# Side-chain swaps in a minibinder against a hydrogenase subunit

The target was the putative electron-transfer subunit of a bacterial [Fe] hydrogenase, or possibly one domain of it. Its site combined helical surface with neighbouring loops and strands, and presented aromatic, aliphatic and polar side chains.

Target sequence: MCTSCTSCVKFKDLEEFIKKQDNKEAALIAVLHKAQELYGYLSEEVQDFVARKLEVPKSKVYGVVSFYSYFTTEPKGKYVISVCTGTACFVRGANDVLSEFKEKLGIKEGETTEDGLFTLDVLRCVGACSIAPVVLVNDEVYGYFNKSQVKTVLDEFKERK

Starting binder, an 88-residue helical miniprotein: HLRRRIRRELERSWEILRELLRRNERQRREIRRLFRRILRAPERDLERVTNEANQEFYDFARRNGVSLIARDIFFRTGARVNDLIANQ

Predicted complex (target, then binder):
Amino acid sequence: MCTSCTSCVKFKDLEEFIKKQDNKEAALIAVLHKAQELYGYLSEEVQDFVARKLEVPKSKVYGVVSFYSYFTTEPKGKYVISVCTGTACFVRGANDVLSEFKEKLGIKEGETTEDGLFTLDVLRCVGACSIAPVVLVNDEVYGYFNKSQVKTVLDEFKERK
Amino acid sequence: HLRRRIRRELERSWEILRELLRRNERQRREIRRLFRRILRAPERDLERVTNEANQEFYDFARRNGVSLIARDIFFRTGARVNDLIANQ
Repeated sequence: MCTSCTSCVKFKDLEEFIKKQDNKEAALIAVLHKAQELYGYLSEEVQDFVARKLEVPKSKVYGVVSFYSYFTTEPKGKYVISVCTGTACFVRGANDVLSEFKEKLGIKEGETTEDGLFTLDVLRCVGACSIAPVVLVNDEVYGYFNKSQVKTVLDEFKERK
Repeated sequence: HLRRRIRRELERSWEILRELLRRNERQRREIRRLFRRILRAPERDLERVTNEANQEFYDFARRNGVSLIARDIFFRTGARVNDLIANQ
């Protein structure tokens, strides 16, 4: 009986997801993705649980978490907006896009709106960005992005709430 | 149809990644190989094969210096494919 173990109750849904995986080692990324969906961010406690249940080193879990910018170890807003500010994106107006997001959201890079809906981040893209400017909103990629689209995108995601 | 929706997602991402990585044939070739492996998998194996492809990409990308945005695009593609599989 695990009813006296608070970790067992907290991680019930995640453990159930892990049990469905045919190849535990290959499932690490999918499990971490599920965990972030369930808990909002990958705390040290969540990472420790994942490492234990998948029987992988904690260092490997942290390696994956730090490798992909999607993963966060701190609470983030429901929608994470990432603006590419690499050299090619800068030439094509990424700073104007970033400034428009700051103005419309009332926050700086790395901050989350007061209602918890949006976090604004920047990405440094090293390499040719022929589709620049690039904006990411969680799983969605927007290329050739200009500042006139900022309000439309924000309004769309606000309606998804 | 699930396979058709997955193909659409992979093709969208491939167009972006191909251009982003136009000067790196090795990275383009590996990504194309992994996407084709997902597309060829039987439906009962799609989740497992997608997870395996994601892990293989992680190992490859670490060794070959794949750019930050290319990593994120691949990851997000795999996540969307997994969402399609889970939701039919």

Nothing was measured in a laboratory; all structures and effects came from computational prediction. Each step made one or more swaps in the binder and was compared with the incumbent, the best design up to that point.

## 1. E52R

Binder E52, in helix 3, hydrogen-bonded to target N23. I would call E52R a loser for predicted binding. The variant could not be placed on the target with confidence. Arginine is longer than glutamate and opposite in charge, and either difference may have been unwelcome.

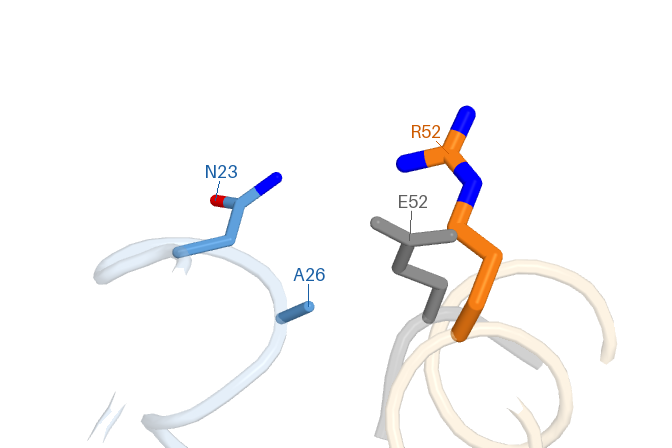
E52R beside target N23 and A26, with the old side chain in gray, the new one in orange and target residues in blue. Each close-up shows one of several predicted models, with close polar atoms joined by dashes; the discussion ignores those that don't recur across predictions.

## 2. S67Q

Binder S67, in the loop before helix 4, only grazed target V126. Predicted binding under S67Q was impaired. No reliable pose emerged, and so faint an original contact did not explain why.

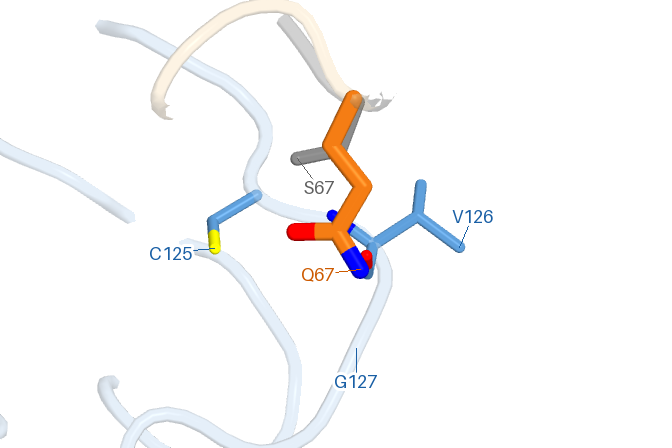
S67Q, laid onto the earlier pose, with target C125, V126 and G127.

## 3. R71M+F75S

Two swaps were made in helix 4, where binder R71 lay against target F67 and Y68, and binder F75 against target I29, H33, Y68, Y70 and F71. The predicted outcome was a decline, with no dependable pose. Serine could hardly cover the largely aromatic patch that phenylalanine had occupied, but the loss of arginine may also have mattered.

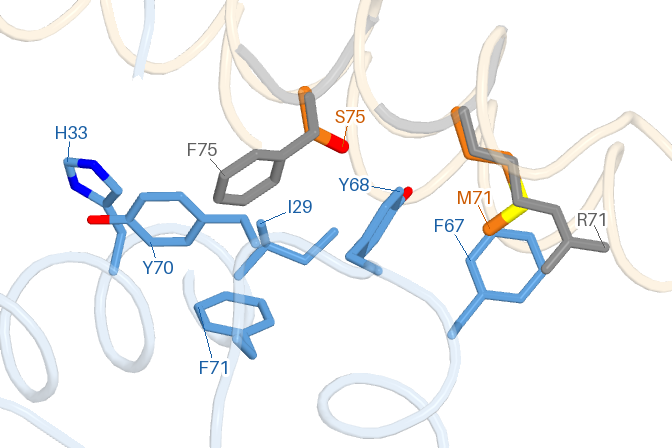
R71M+F75S, laid onto the earlier pose, with target I29, H33, F67, Y68, Y70 and F71.

## 4. L68E

Binder L68, near the start of helix 4, brushed target R124. L68E proved a winner for predicted binding by a large margin, and the variant became the incumbent.

The glutamate likewise only brushed R124. Elsewhere, binder N51 met target A26, binder D83 no longer sat close to the like-charged target D139, and binder D72 lost its hydrogen bond to the backbone of target S69. An acid may suit the neighbourhood of an arginine better than leucine does, but no salt bridge appeared, and the contacts left the size of the gain unexplained.

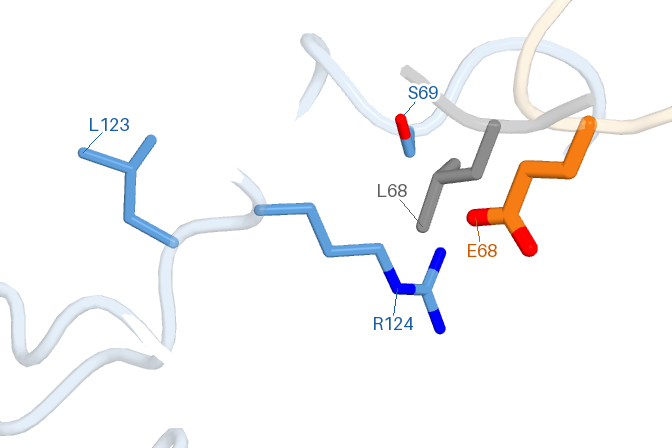
L68E with target S69, L123 and R124.

## 5. I16L+I69A

Binder I16, in helix 1, had no steady partner, while binder I69, in helix 4, by now only skimmed target R124. Under I16L+I69A, predicted binding improved, and both swaps were kept. Neither new residue held a steady contact, and binder N51 left target A26. Better helix formation was one possible cause, since leucine and alanine both favor helices more than isoleucine does.

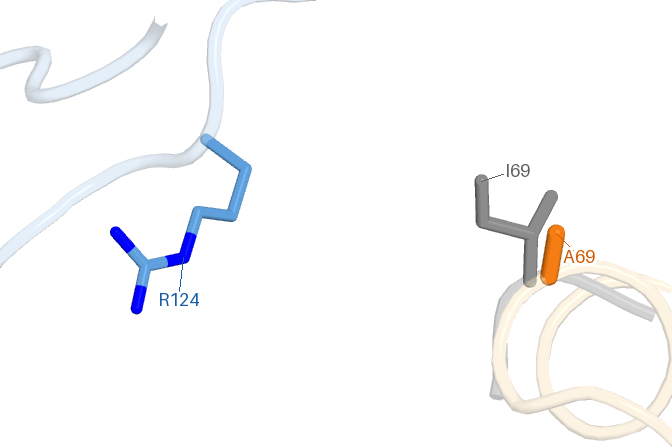
I69A with target R124.

## 6. E47I+R71K+F75G

Binder E47, in helix 3, hydrogen-bonded to target Q21. Binder R71 packed against target F67 and Y68 and bonded to the F67 backbone, while binder F75 filled its aromatic patch. The predicted result of the three swaps was a steep decline.

The pose shifted. Isoleucine lost the bond to Q21, lysine held F67 but not Y68, and glycine retained only a trace of contact with target H33. Emptying the patch was a plausible cause, as in step 3, although again it was not isolated.

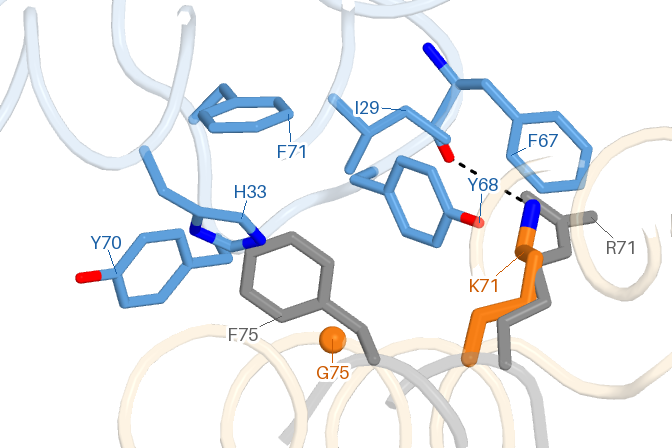
R71K+F75G with target I29, H33, F67, Y68, Y70 and F71.

## 7. N54G+R62Y+E68R

In helix 3, binder N54 lightly touched target I29 and Y68, and binder R62 target F67; binder E68 was just within reach of target S69. I would rate N54G+R62Y+E68R a heavy loser for predicted binding.

Yet tyrosine packed against target F67, and arginine hydrogen-bonded to target S69 and, backbone to backbone, to target V126. Added contacts evidently did not guarantee a better design. Reversing the charge introduced in step 4 may have outweighed them, as may placing a flexible glycine within a helix.

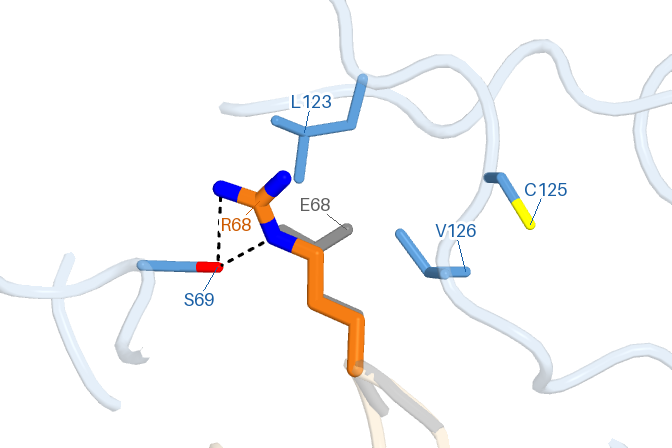
E68R, with the old binder laid onto the new pose, beside target S69, L123, C125 and V126.

## 8. S67E

In this incumbent, binder S67 had no lasting contact with the target. Binding under S67E was predicted to weaken, and the serine stayed. The glutamate merely skirted target V126, G127 and A128, perhaps bringing a charge to the interface without a bond to compensate.

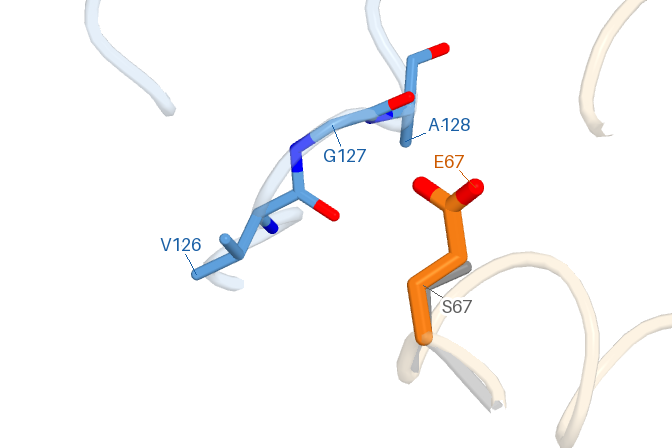
S67E, with the old binder laid onto the new pose, beside target V126, G127 and A128.

## 9. E47S+R71W

These swaps replaced binder E47, bonded to target Q21, and binder R71, which lay along target F67 and Y68. The computed outcome was a sharp decline, and no credible pose was found. A rigid tryptophan might not fit where a flexible arginine had both packed and donated a hydrogen bond, though the serine's share was unknown.

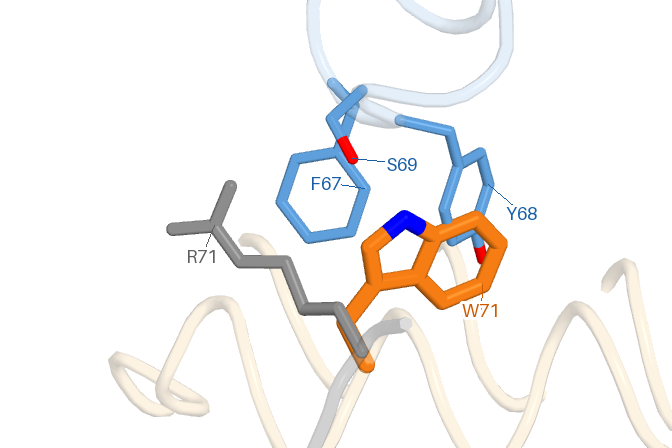
R71W, laid onto the earlier pose, with target F67, Y68 and S69.

## 10. E52D+A61L

Binder E52 bonded to target N23 and rested on target A26, while binder A61, further along helix 3, sat against target F67. E52D+A61L was a loser for predicted binding by a wide margin, and its placement was uncertain. Leucine may have crowded F67, or aspartate, a poor helix former, may have unsettled helix 3.

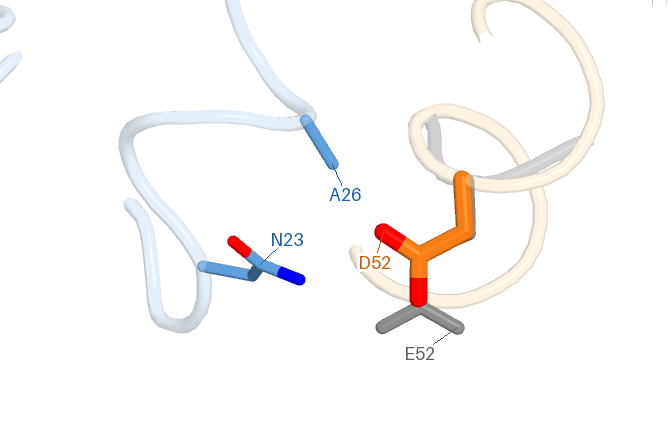
E52D, laid onto the earlier pose, with target N23 and A26.

## 11. N54Q+D72E

Binder N54 made only glancing contact with target I29 and Y68, as did binder D72, in helix 4, with target S69. Predicted binding under N54Q+D72E was greatly improved, giving a new incumbent.

Each swap added one methylene group while keeping the same functional group. Glutamine now packed against target I29. Glutamate lay against target Y68, S69 and L136 and hydrogen-bonded to the backbone of target S69 and Y70. Binder L16 also settled onto target I131 and Y144, although binder R71 lost some of its contacts. Greater reach was the likely benefit, but the credit could not be divided.

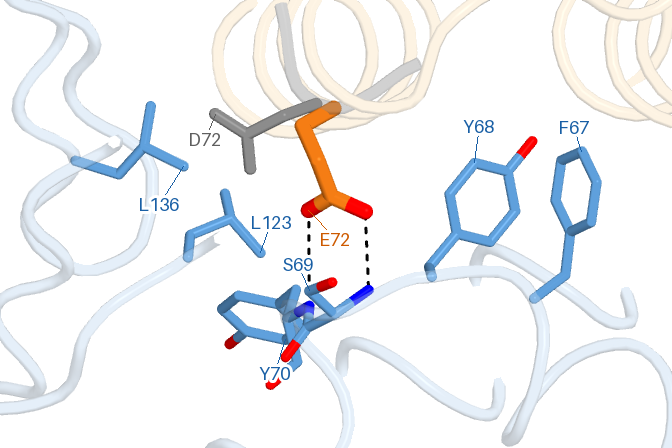
D72E, with the old binder laid onto the new pose, beside target F67, Y68, S69, Y70, L123 and L136.

## 12. E72H

The next swap replaced binder E72, with its bonds to the backbone of target S69 and Y70. The predicted outcome was a large decline. Histidine scarcely reached S69, and binder L16 and L20 both came away from target I131. This single swap suggested that the position needed glutamate's combination of reach and hydrogen-bond acceptors, since the shorter aspartate had also engaged that loop only weakly before step 11.

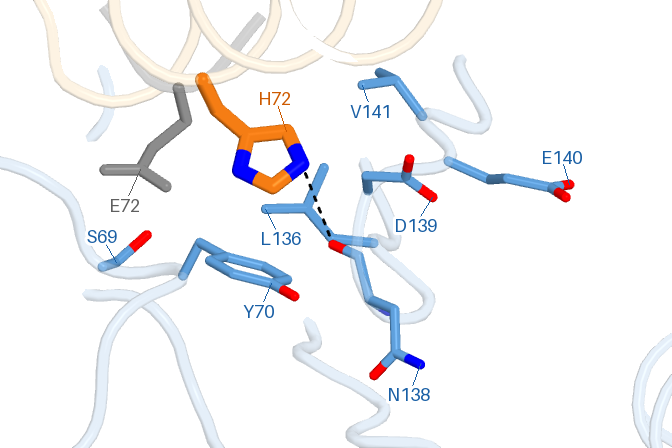
E72H with target S69, Y70, L136, N138, D139, E140 and V141.

## 13. Y58N

Binder Y58, in helix 3, covered target I29, V64, F67 and Y68 and bonded to the backbone of target G63. I would call Y58N neutral for predicted binding, and the incumbent stood. Asparagine still touched I29 and Y68 and hydrogen-bonded to the latter, while binder R62 and R71 gained bonds to the target backbone. These adjustments apparently made up for the missing ring.

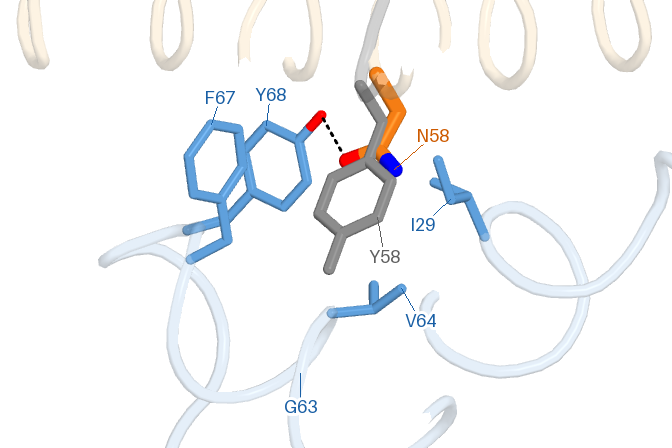
Y58N with target I29, G63, V64, F67 and Y68.

## 14. L16Q+E52I

Binder L16 nestled against target I131 and Y144, and binder E52 still engaged target N23 and A26. Modelled binding under L16Q+E52I was impaired. Glutamine found no steady partner, isoleucine hardly met N23 or A26, and binder E19 and L20 lost packing against the target loop spanning A128 to I131. A polar residue at 16 may have loosened helix 1 from this hydrophobic surface.

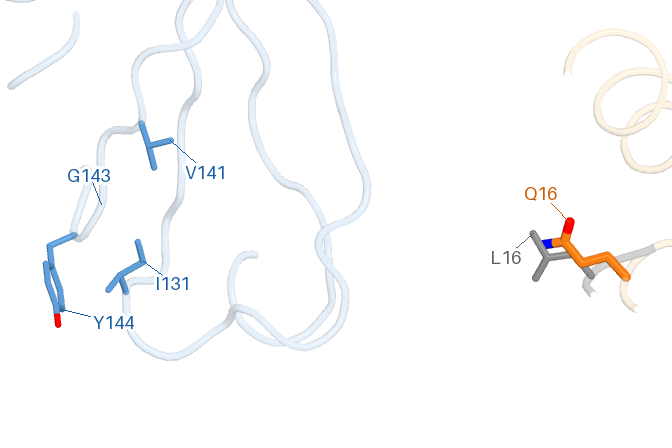
L16Q with target I131, V141, G143 and Y144.

## 15. E52V

Binder E52, the partner of target N23 and A26, was then swapped alone. The predicted outcome was essentially no change, and glutamate was retained. Valine made only faint contact with either residue, so the hydrogen bond appeared dispensable in this design. Its loss alone was therefore an unlikely explanation for steps 1 and 10, and the similarity of valine to isoleucine pointed to L16Q as the costlier swap in step 14.

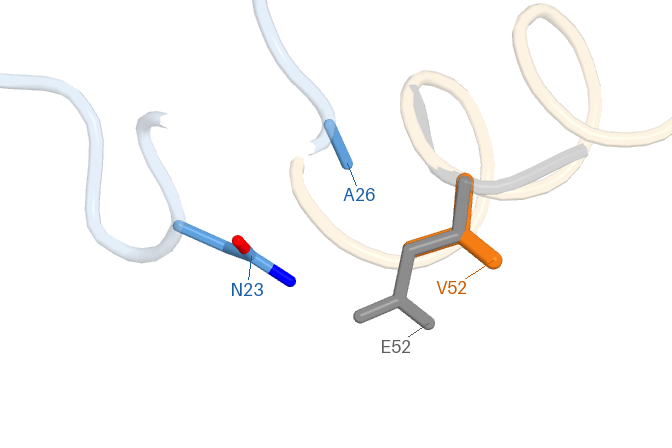
E52V with target N23 and A26.

## 16. E47S+F57Y+S67E

Binder E47 bonded to target Q21, binder F57 in helix 3 grazed target Y68, and binder S67 grazed target V126. E47S+F57Y+S67E was a winner for predicted binding and replaced the incumbent.

Serine gave up the bond to Q21 and tyrosine had no steady contact, but glutamate packed against V126 and bonded to the backbone of target G127. Binder R71 also regained its bond to the backbone of target F67. S67E had been unfavorable alone in step 8, so either its value depended on the surrounding residues or its companions supplied the gain. The tolerance of E47S here cast suspicion on R71W in step 9.

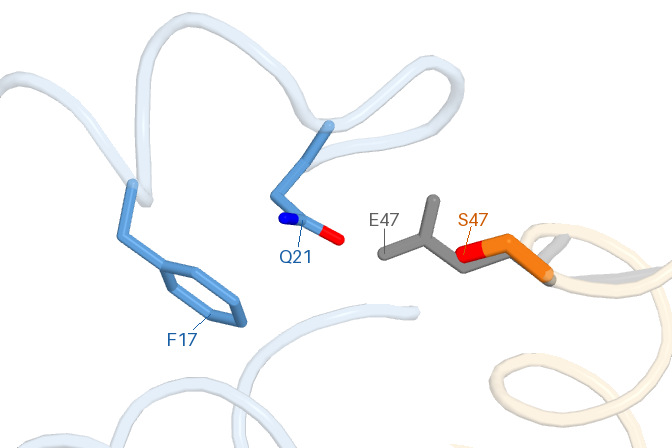
E47S with target F17 and Q21.

## The resulting design

The best design overall came from step 16 and carried I16L+E47S+N54Q+F57Y+S67E+L68E+I69A+D72E. It had a confidently modelled interface and was predicted to bind far better than the start.

Final sequence: HLRRRIRRELERSWELLRELLRRNERQRREIRRLFRRILRAPERDLSRVTNEAQQEYYDFARRNGVEEAAREIFFRTGARVNDLIANQ

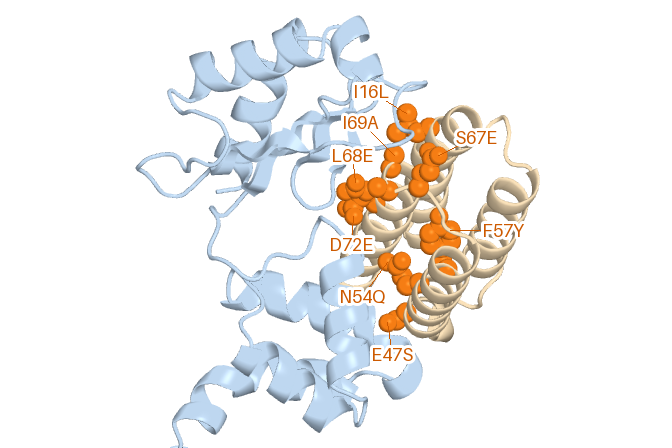
The final complex, with the target in pale blue, the binder in pale orange and side chains that differ from the start as orange spheres.

## What the target wants from a binder

The predictions favored a helix 4 anchored on the target's F67–F71 stretch. The best-supported choices were glutamate at binder 72, reaching the backbone of target S69 and Y70, and glutamate rather than leucine at binder 68. Phenylalanine at binder 75, in the patch around target I29, H33 and Y70, and arginine at binder 71, against target F67, seemed worth keeping, although neither was swapped alone.

Around this core, combined swaps favored leucine at binder 16 against target I131 and Y144, glutamine at binder 54 against target I29, and alanine at binder 69. Glutamate at binder 67 appeared to suit only a setting where it could bond to the target backbone. Binder 58 tolerated asparagine, and binder 52 valine.

The predictions argued against histidine at binder 72, arginine at 52 and glutamine at 67. Less directly, they discouraged very small residues at binder 75, added bulk at 61 or 71, a positive charge at 68 and a polar side chain at 16.